Mutating a minibinder against bacterial peptide deformylase

The target is bacterial peptide deformylase: MKILTYPNPILDKKAQNIKNPLDLEIQKLIPGMLATMRKNNGMGLAAPQIGKSIRLCVIEHQGETYVLINPKITSHSNIKLKNEEGCLSFPGKFIPVERFETVQVRYLDEKGKKCKIKAQNLLARAFQHEIDHLDGIVFINR

The starting binder is a helical miniprotein of 91 residues: SKKERSRLSRRTVRELRKVLGKFLRKLIRQARRGELPDPEIGRKEIRAFRRILRLLKQGASKEEIREVLHKLAEEGGSAFKIQILAFIVDQ

Folding the sequences together gives this model.
Amino acid sequence: MKILTYPNPILDKKAQNIKNPLDLEIQKLIPGMLATMRKNNGMGLAAPQIGKSIRLCVIEHQGETYVLINPKITSHSNIKLKNEEGCLSFPGKFIPVERFETVQVRYLDEKGKKCKIKAQNLLARAFQHEIDHLDGIVFINR
Amino acid sequence: SKKERSRLSRRTVRELRKVLGKFLRKLIRQARRGELPDPEIGRKEIRAFRRILRLLKQGASKEEIREVLHKLAEEGGSAFKIQILAFIVDQ
Repeated sequence: MKILTYPNPILDKKAQNIKNPLDLEIQKLIPGMLATMRKNNGMGLAAPQIGKSIRLCVIEHQGETYVLINPKITSHSNIKLKNEEGCLSFPGKFIPVERFETVQVRYLDEKGKKCKIKAQNLLARAFQHEIDHLDGIVFINR
Repeated sequence: SKKERSRLSRRTVRELRKVLGKFLRKLIRQARRGELPDPEIGRKEIRAFRRILRLLKQGASKEEIREVLHKLAEEGGSAFKIQILAFIVDQ
């Protein structure tokens, strides 16, 4: 799929909740997003980046794949880490961003199952980065 | 930029070498098969990662490694690979 670059206006919009994770459109989109993320060597990809203003993102970290439907950060550490980030929608930009060290995230997986995870460090950073995309927040504005 | 000559720990050097090796093997395999999405960027990545390996053997500072990563980012290198390597350098 084509990855949209900033300042495409979809990247500044708040994405819509997915009512039925098992909808055929959603189920078709998931493997396409995973393939697109991997082909472009991304750690994550949010649906707005491929022109769909819906609350779906994918993350791959340490051999594990996360499909996140309607994800929400439910708690976080007080401690923040400042590390450099890139984004597939900002080719060539690699800038420092402050993120919470640890986050707790609730989401639905590709089967519509409720999931809860406590993530730290790089994975926590990836969750915050991708969920920001769903809220229309790009990393240059953090 | 005071303190720019920060040393990398032996553990960090070992981890960087392991991850760089994995990235290089995949990139070289993709290049041989014509599977690189952008062969020019792939060549830049290979060159940068080989340079980092050389710098690690020479006992280079964190700042010297970061400079290579930042240049690669400006040249359009993989955000994923660069972010992983930068995170390891900062540990």

Much of the site lies on target loops, including N41 to M43, G86 to L88, and the aromatic F94. Target strands add N83 and the acidic E60, E84 and E85, and a helix contributes L122. The binder meets this surface mainly with helix 4, assisted by helix 3 and the loop between them. All structures and binding effects described here are computed, and none has been measured.

Each mutant is made from the working design, meaning the best design so far, and is compared with it. Mutations always refer to binder residues.

A79Q, in helix 4, greatly increases predicted affinity. The alanine has no steady contact with the target. The glutamine lies against target G86, C87 and L88 and hydrogen-bonds to the backbone of G86, while its own backbone pairs with that of target N41. The larger residue probably fills space that alanine leaves empty. A79Q enters the working design.

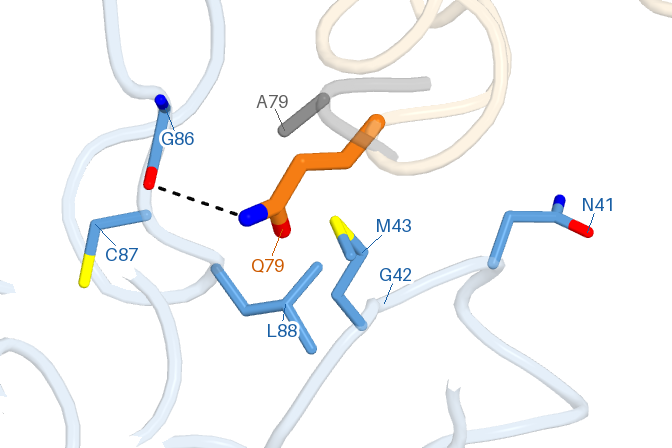
A79Q near target N41 to M43 and G86 to L88, with the old side chain in gray, the new one in orange and target residues in blue. Each close-up shows one of several predicted models, with close polar atoms joined by dashes; the text counts only contacts that most of the models share.

K3R leaves predicted affinity essentially unchanged. The position lies in a loop near the binder's N terminus, where neither lysine nor arginine keeps a contact with the target. Exchanging one positive side chain for another this far from the site gives the interface little to respond to, and K3 stays.

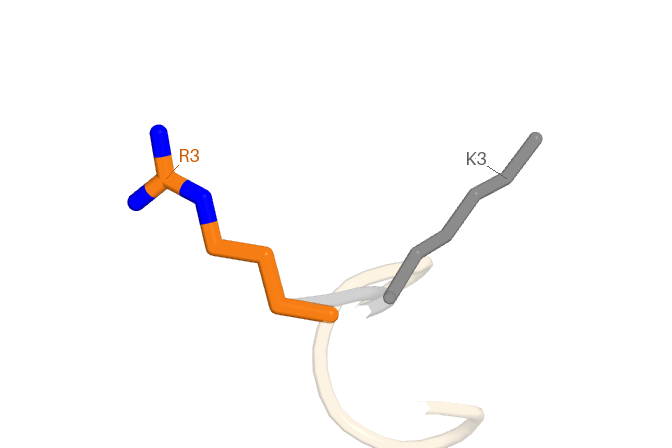
K3R, with no target residue close enough to be drawn.

F80R, in helix 4, is predicted to stabilize the complex. The phenylalanine rests on target N41 and M43. Arginine preserves the main-chain hydrogen bond to N41, lies against target G42 and E60, and adds a hydrogen bond to the E60 backbone. Nearby, binder Q79 shifts its hydrogen bond from the backbone of target G86 to that of C87. A long, positive hydrogen-bond donor plausibly suits this acidic part of the site better than a nonpolar ring. The mutation is kept.

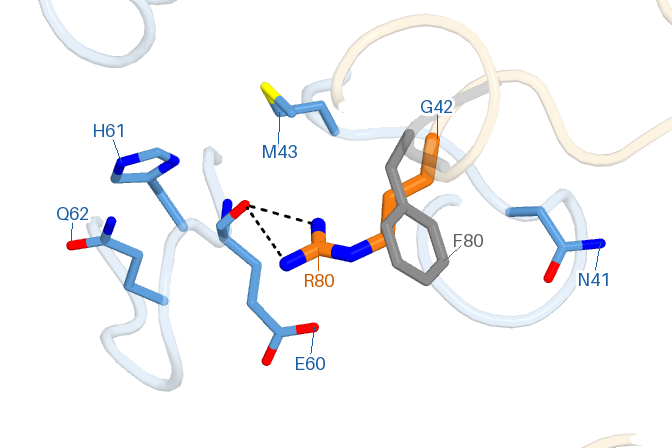
F80R with target N41 to M43 and E60 to Q62.

With R80I+I84L, both in helix 4, predicted affinity decreases sharply. Isoleucine at 80 touches target N41, G42 and M43, but the hydrogen bonds to the N41 and E60 backbones are gone. At binder position 84, contact with target M43 gives way to a glancing touch on L122. Binder Q79 also loses its bond to target C87, and binder F87 its contact with target L81. The lost hydrogen bonds are a likely cause, although the two mutations cannot be judged separately. Neither is carried forward.

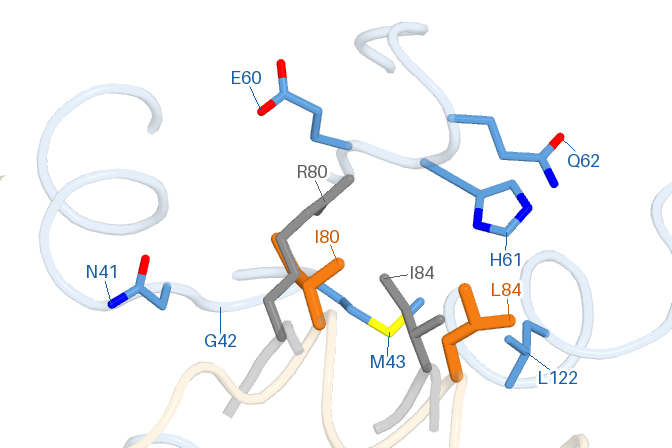
R80I+I84L with target N41 to M43, E60 to Q62 and L122.

S78N+D90N is expected to help. In the loop before helix 4, S78 only rests against target N41, whereas asparagine also hydrogen-bonds to it. In helix 4, position 90 trades a hydrogen bond to target N83 for one to target E84. Elsewhere, binder R66 gains a salt bridge with E84, binder H70 bonds to the backbone of target F94, and binder R80 meets target M43, though Q79 leaves target L88. Removing a negative charge beside E84 may make that glutamate easier to engage, but either mutation could account for the gain. Both join the working design.

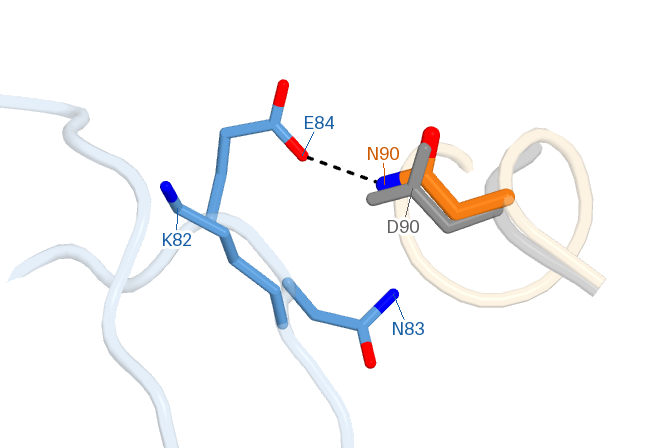
D90N with target K82, N83 and E84.

F87I makes the design less likely to bind, by the model. From helix 4, the phenylalanine spans target L81, N83, N121 and L122, while isoleucine reaches only N83 and L122. Binder Q83 gains a hydrogen bond to the backbone of target E84, and binder N90 a contact with target N83, but these apparently do not compensate. The shorter, branched side chain may fit this patch poorly. F87 is retained.

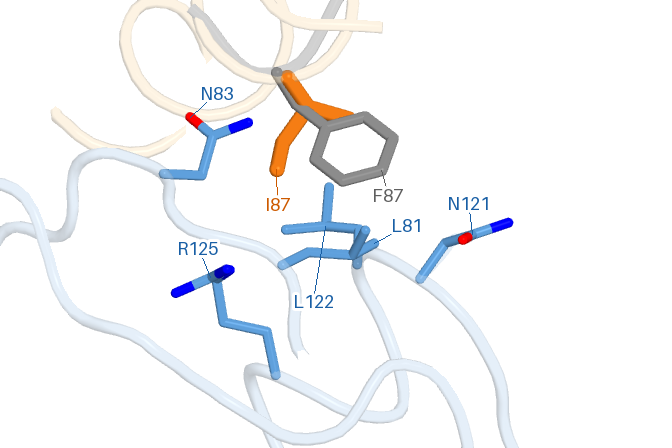
F87I with target L81, N83, N121, L122 and R125.

Predicted affinity decreases with N78Y. Tyrosine still lies against target N41 but does not form the hydrogen bond that asparagine makes. A bulky ring may be harder to accommodate in this binder loop than a small polar group, and its hydroxyl sits much farther from the backbone than the asparagine amide. The working design keeps N78.

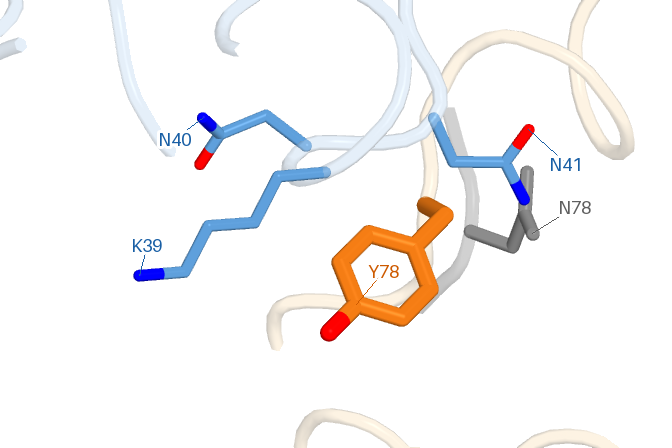
N78Y with target K39, N40 and N41.

N78Q+Q83E is predicted to destabilize the complex severely. Glutamine at 78 preserves both the contact and the hydrogen bond with target N41. In helix 4, glutamate at 83 stays on target M43, adds target E85 and bonds to the backbone of target G86. Binder Q79 also bonds to that backbone, while binder H70 loses its bond to target F94. These contacts hardly explain so large a loss. One possibility is repulsion, since the new carboxylate sits near target E84 and E85, but the longer side chain at 78 may share the blame. The pair is dropped.

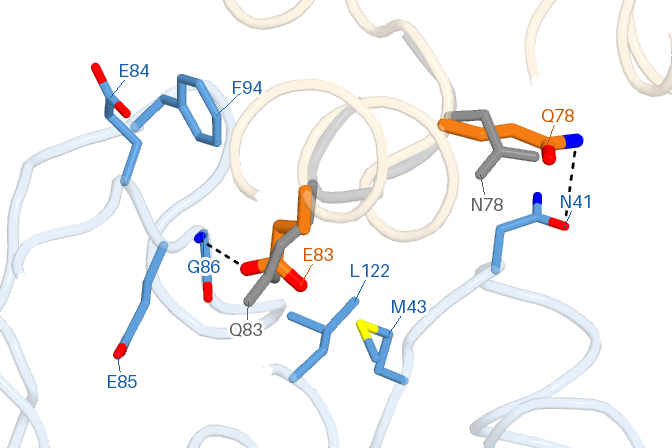
N78Q+Q83E with target N41, M43, E84 to G86, F94 and L122.

R66K+A86F increases predicted affinity. Lysine at 66, in helix 3, maintains the salt bridge with target E84 and also packs against it. At binder position 86, in helix 4, alanine touches only target F94, whereas phenylalanine covers both F94 and E84.

The neighbors adjust as well. Binder A73 reaches target G92, binder Q83 bonds to the E84 backbone, binder H70 lets go of E84, and binder Q79 moves from target G86 to F94. Fuller packing around E84 and F94 is a reasonable explanation, though neither mutation is tested alone. Both are carried forward.

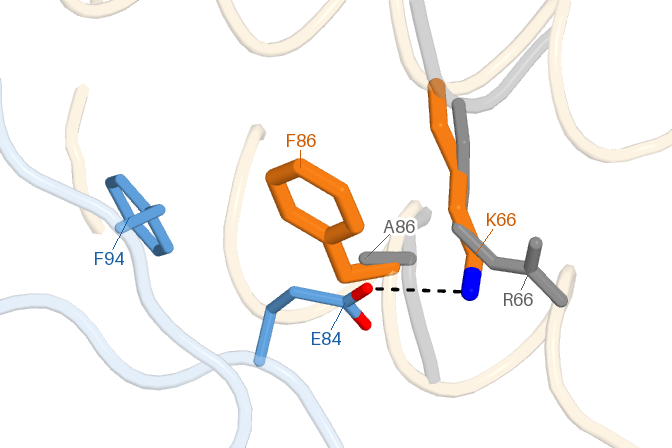
R66K+A86F with target E84 and F94.

Q79H is expected neither to help nor to hurt. In the current working design, the glutamine's only steady partner is target F94. Histidine keeps that contact and adds target G86, C87 and L88, which shows that touching more residues need not raise predicted affinity. Q79 stays.

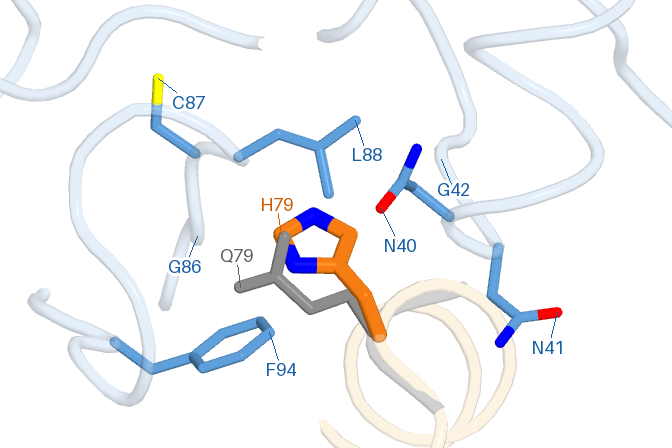
Q79H with target N40 to G42, G86 to L88 and F94.

With Q79P, the design is about as likely to bind as before, by the model. Proline touches target N41 as well as the F94 that glutamine contacts. It often disrupts a helix because it lacks a backbone NH, but it is usually tolerated in the first turn, which is where position 79 sits. The mutation is not adopted.

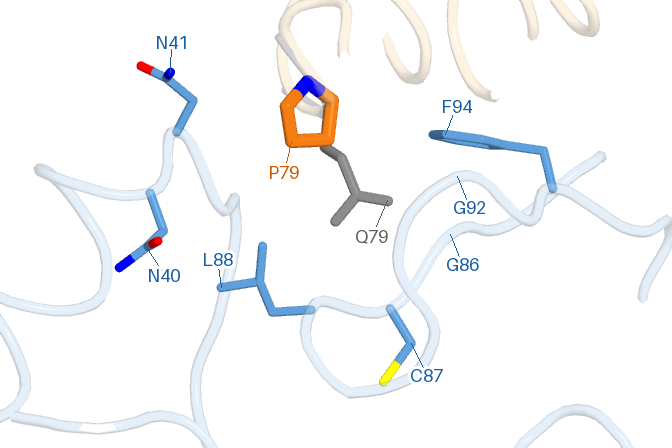
Q79P with target N40, N41, G86 to L88, G92 and F94.

N78S+F87D has little net effect on predicted affinity. Serine stays against target N41 without the hydrogen bond, and aspartate keeps target L122 but loses N121. The contacts do not explain why these losses are tolerated when F87I is not, and one mutation could be masking the other. The result cautions against treating either the bond at 78 or the ring at 87 as indispensable. The working design is unchanged.

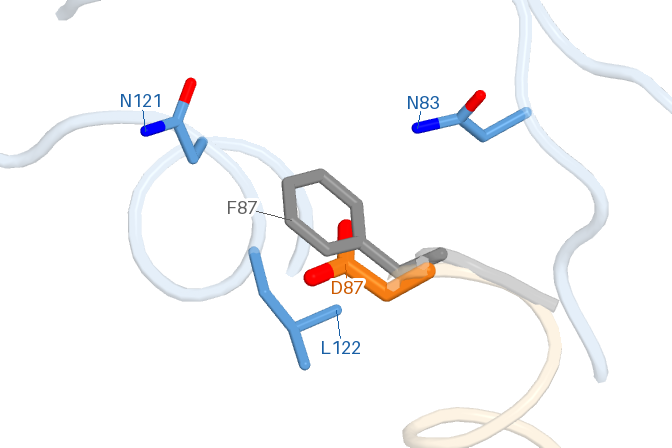
F87D with target N83, N121 and L122.

Predicted affinity holds steady with Q79E. Like histidine, glutamate adds target G86, C87 and L88 to the existing contact with F94. Position 79 thus seems to accept quite different chemistry in this background, including a negative charge. Glutamine remains in place.

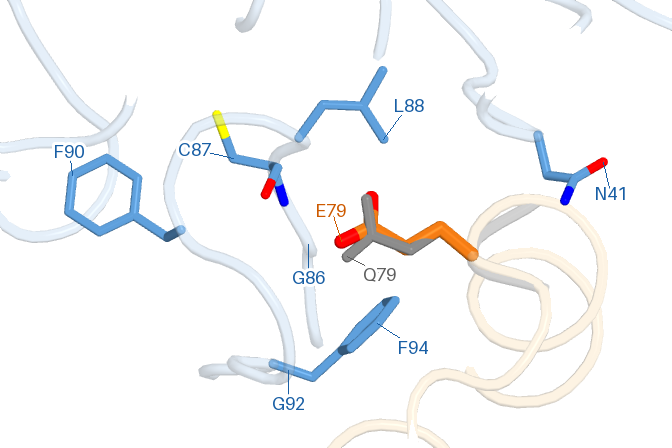
Q79E with target N41, G86 to L88, F90, G92 and F94.

E74L, in helix 3, is predicted to leave the complex about as stable as before. The glutamate only grazes target G92, and leucine settles more fully against it. Glycine offers little surface to bury, which may be why the added contact counts for so little. E74 is retained.

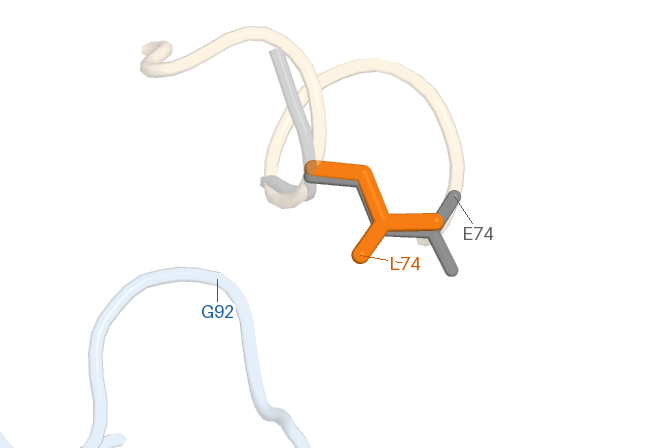
E74L with target G92.

N78M is expected to hurt. Methionine lies against target N41 but gives up the hydrogen bond, and a new contact between binder Q79 and target C87 does not offset the change. Serine also lacks that bond and is tolerated, at least alongside F87D, so the greater size and lower polarity of methionine and tyrosine may matter as much as the bond itself. N78 stays.

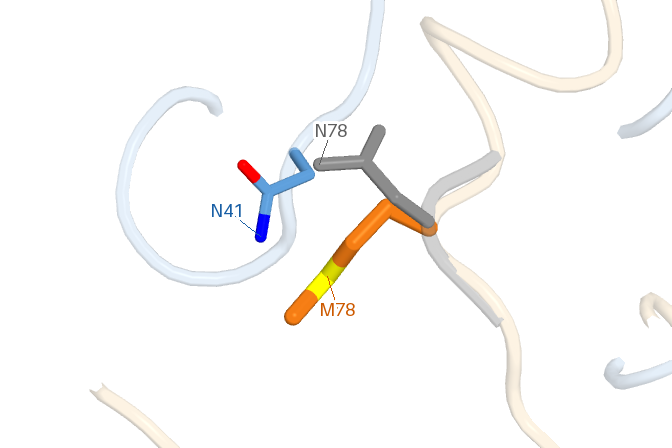
N78M with target N41.

E74T makes no appreciable difference to predicted affinity. Threonine, like glutamate, only brushes target G92. Acidic, hydrophobic and small polar residues all fare alike here, as might be expected at the rim of an interface. The mutation is left out.

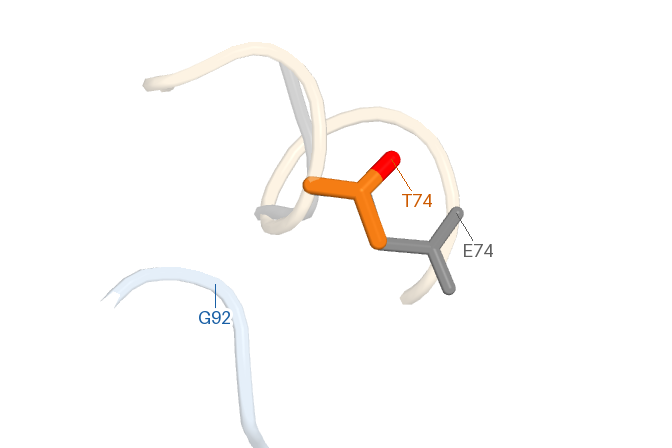
E74T with target G92.

The best design overall carries R66K+S78N+A79Q+F80R+A86F+D90N. Its predicted affinity is far higher than that of the starting binder, and its interface is modelled with confidence.

Its sequence is: SKKERSRLSRRTVRELRKVLGKFLRKLIRQARRGELPDPEIGRKEIRAFRRILRLLKQGASKEEIKEVLHKLAEEGGNQRKIQILFFIVNQ

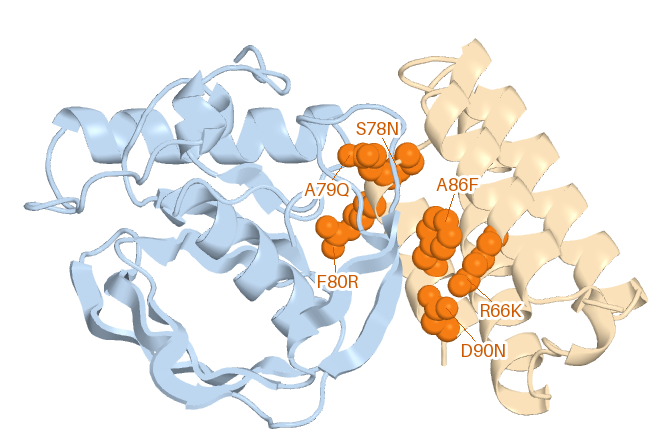
The whole final complex, with the target in pale blue, the binder in pale orange and the side chains that differ from the start as orange spheres.

The predictions favor a binder that combines hydrogen bonds to the target's backbone with close packing around target F94 and E84. Binder H70, A73, Q79, I82, Q83 and F86 surround F94. Target E84 receives a salt bridge from binder K66, packing from F86, and hydrogen bonds from Q83 and N90. This suggests a positive residue at 66, an aromatic one at 86 and neutral amides at 83 and 90, with acids best avoided at those two positions, although all of that evidence comes from paired mutations.

Near target N41, the model prefers a small polar residue such as asparagine at binder position 78 and disfavors tyrosine or methionine. At 80 it favors arginine, which links the backbones of target N41 and E60, while isoleucine there together with leucine at 84 is strongly disfavored. Position 79 does much better with glutamine than with alanine, yet in the improved interface histidine, proline and glutamate serve about equally well. At 87, facing target N121 and L122, phenylalanine is preferred to isoleucine, though aspartate is tolerated alongside S78. Binder positions 3 and 74 show no predicted preference among the residues tried.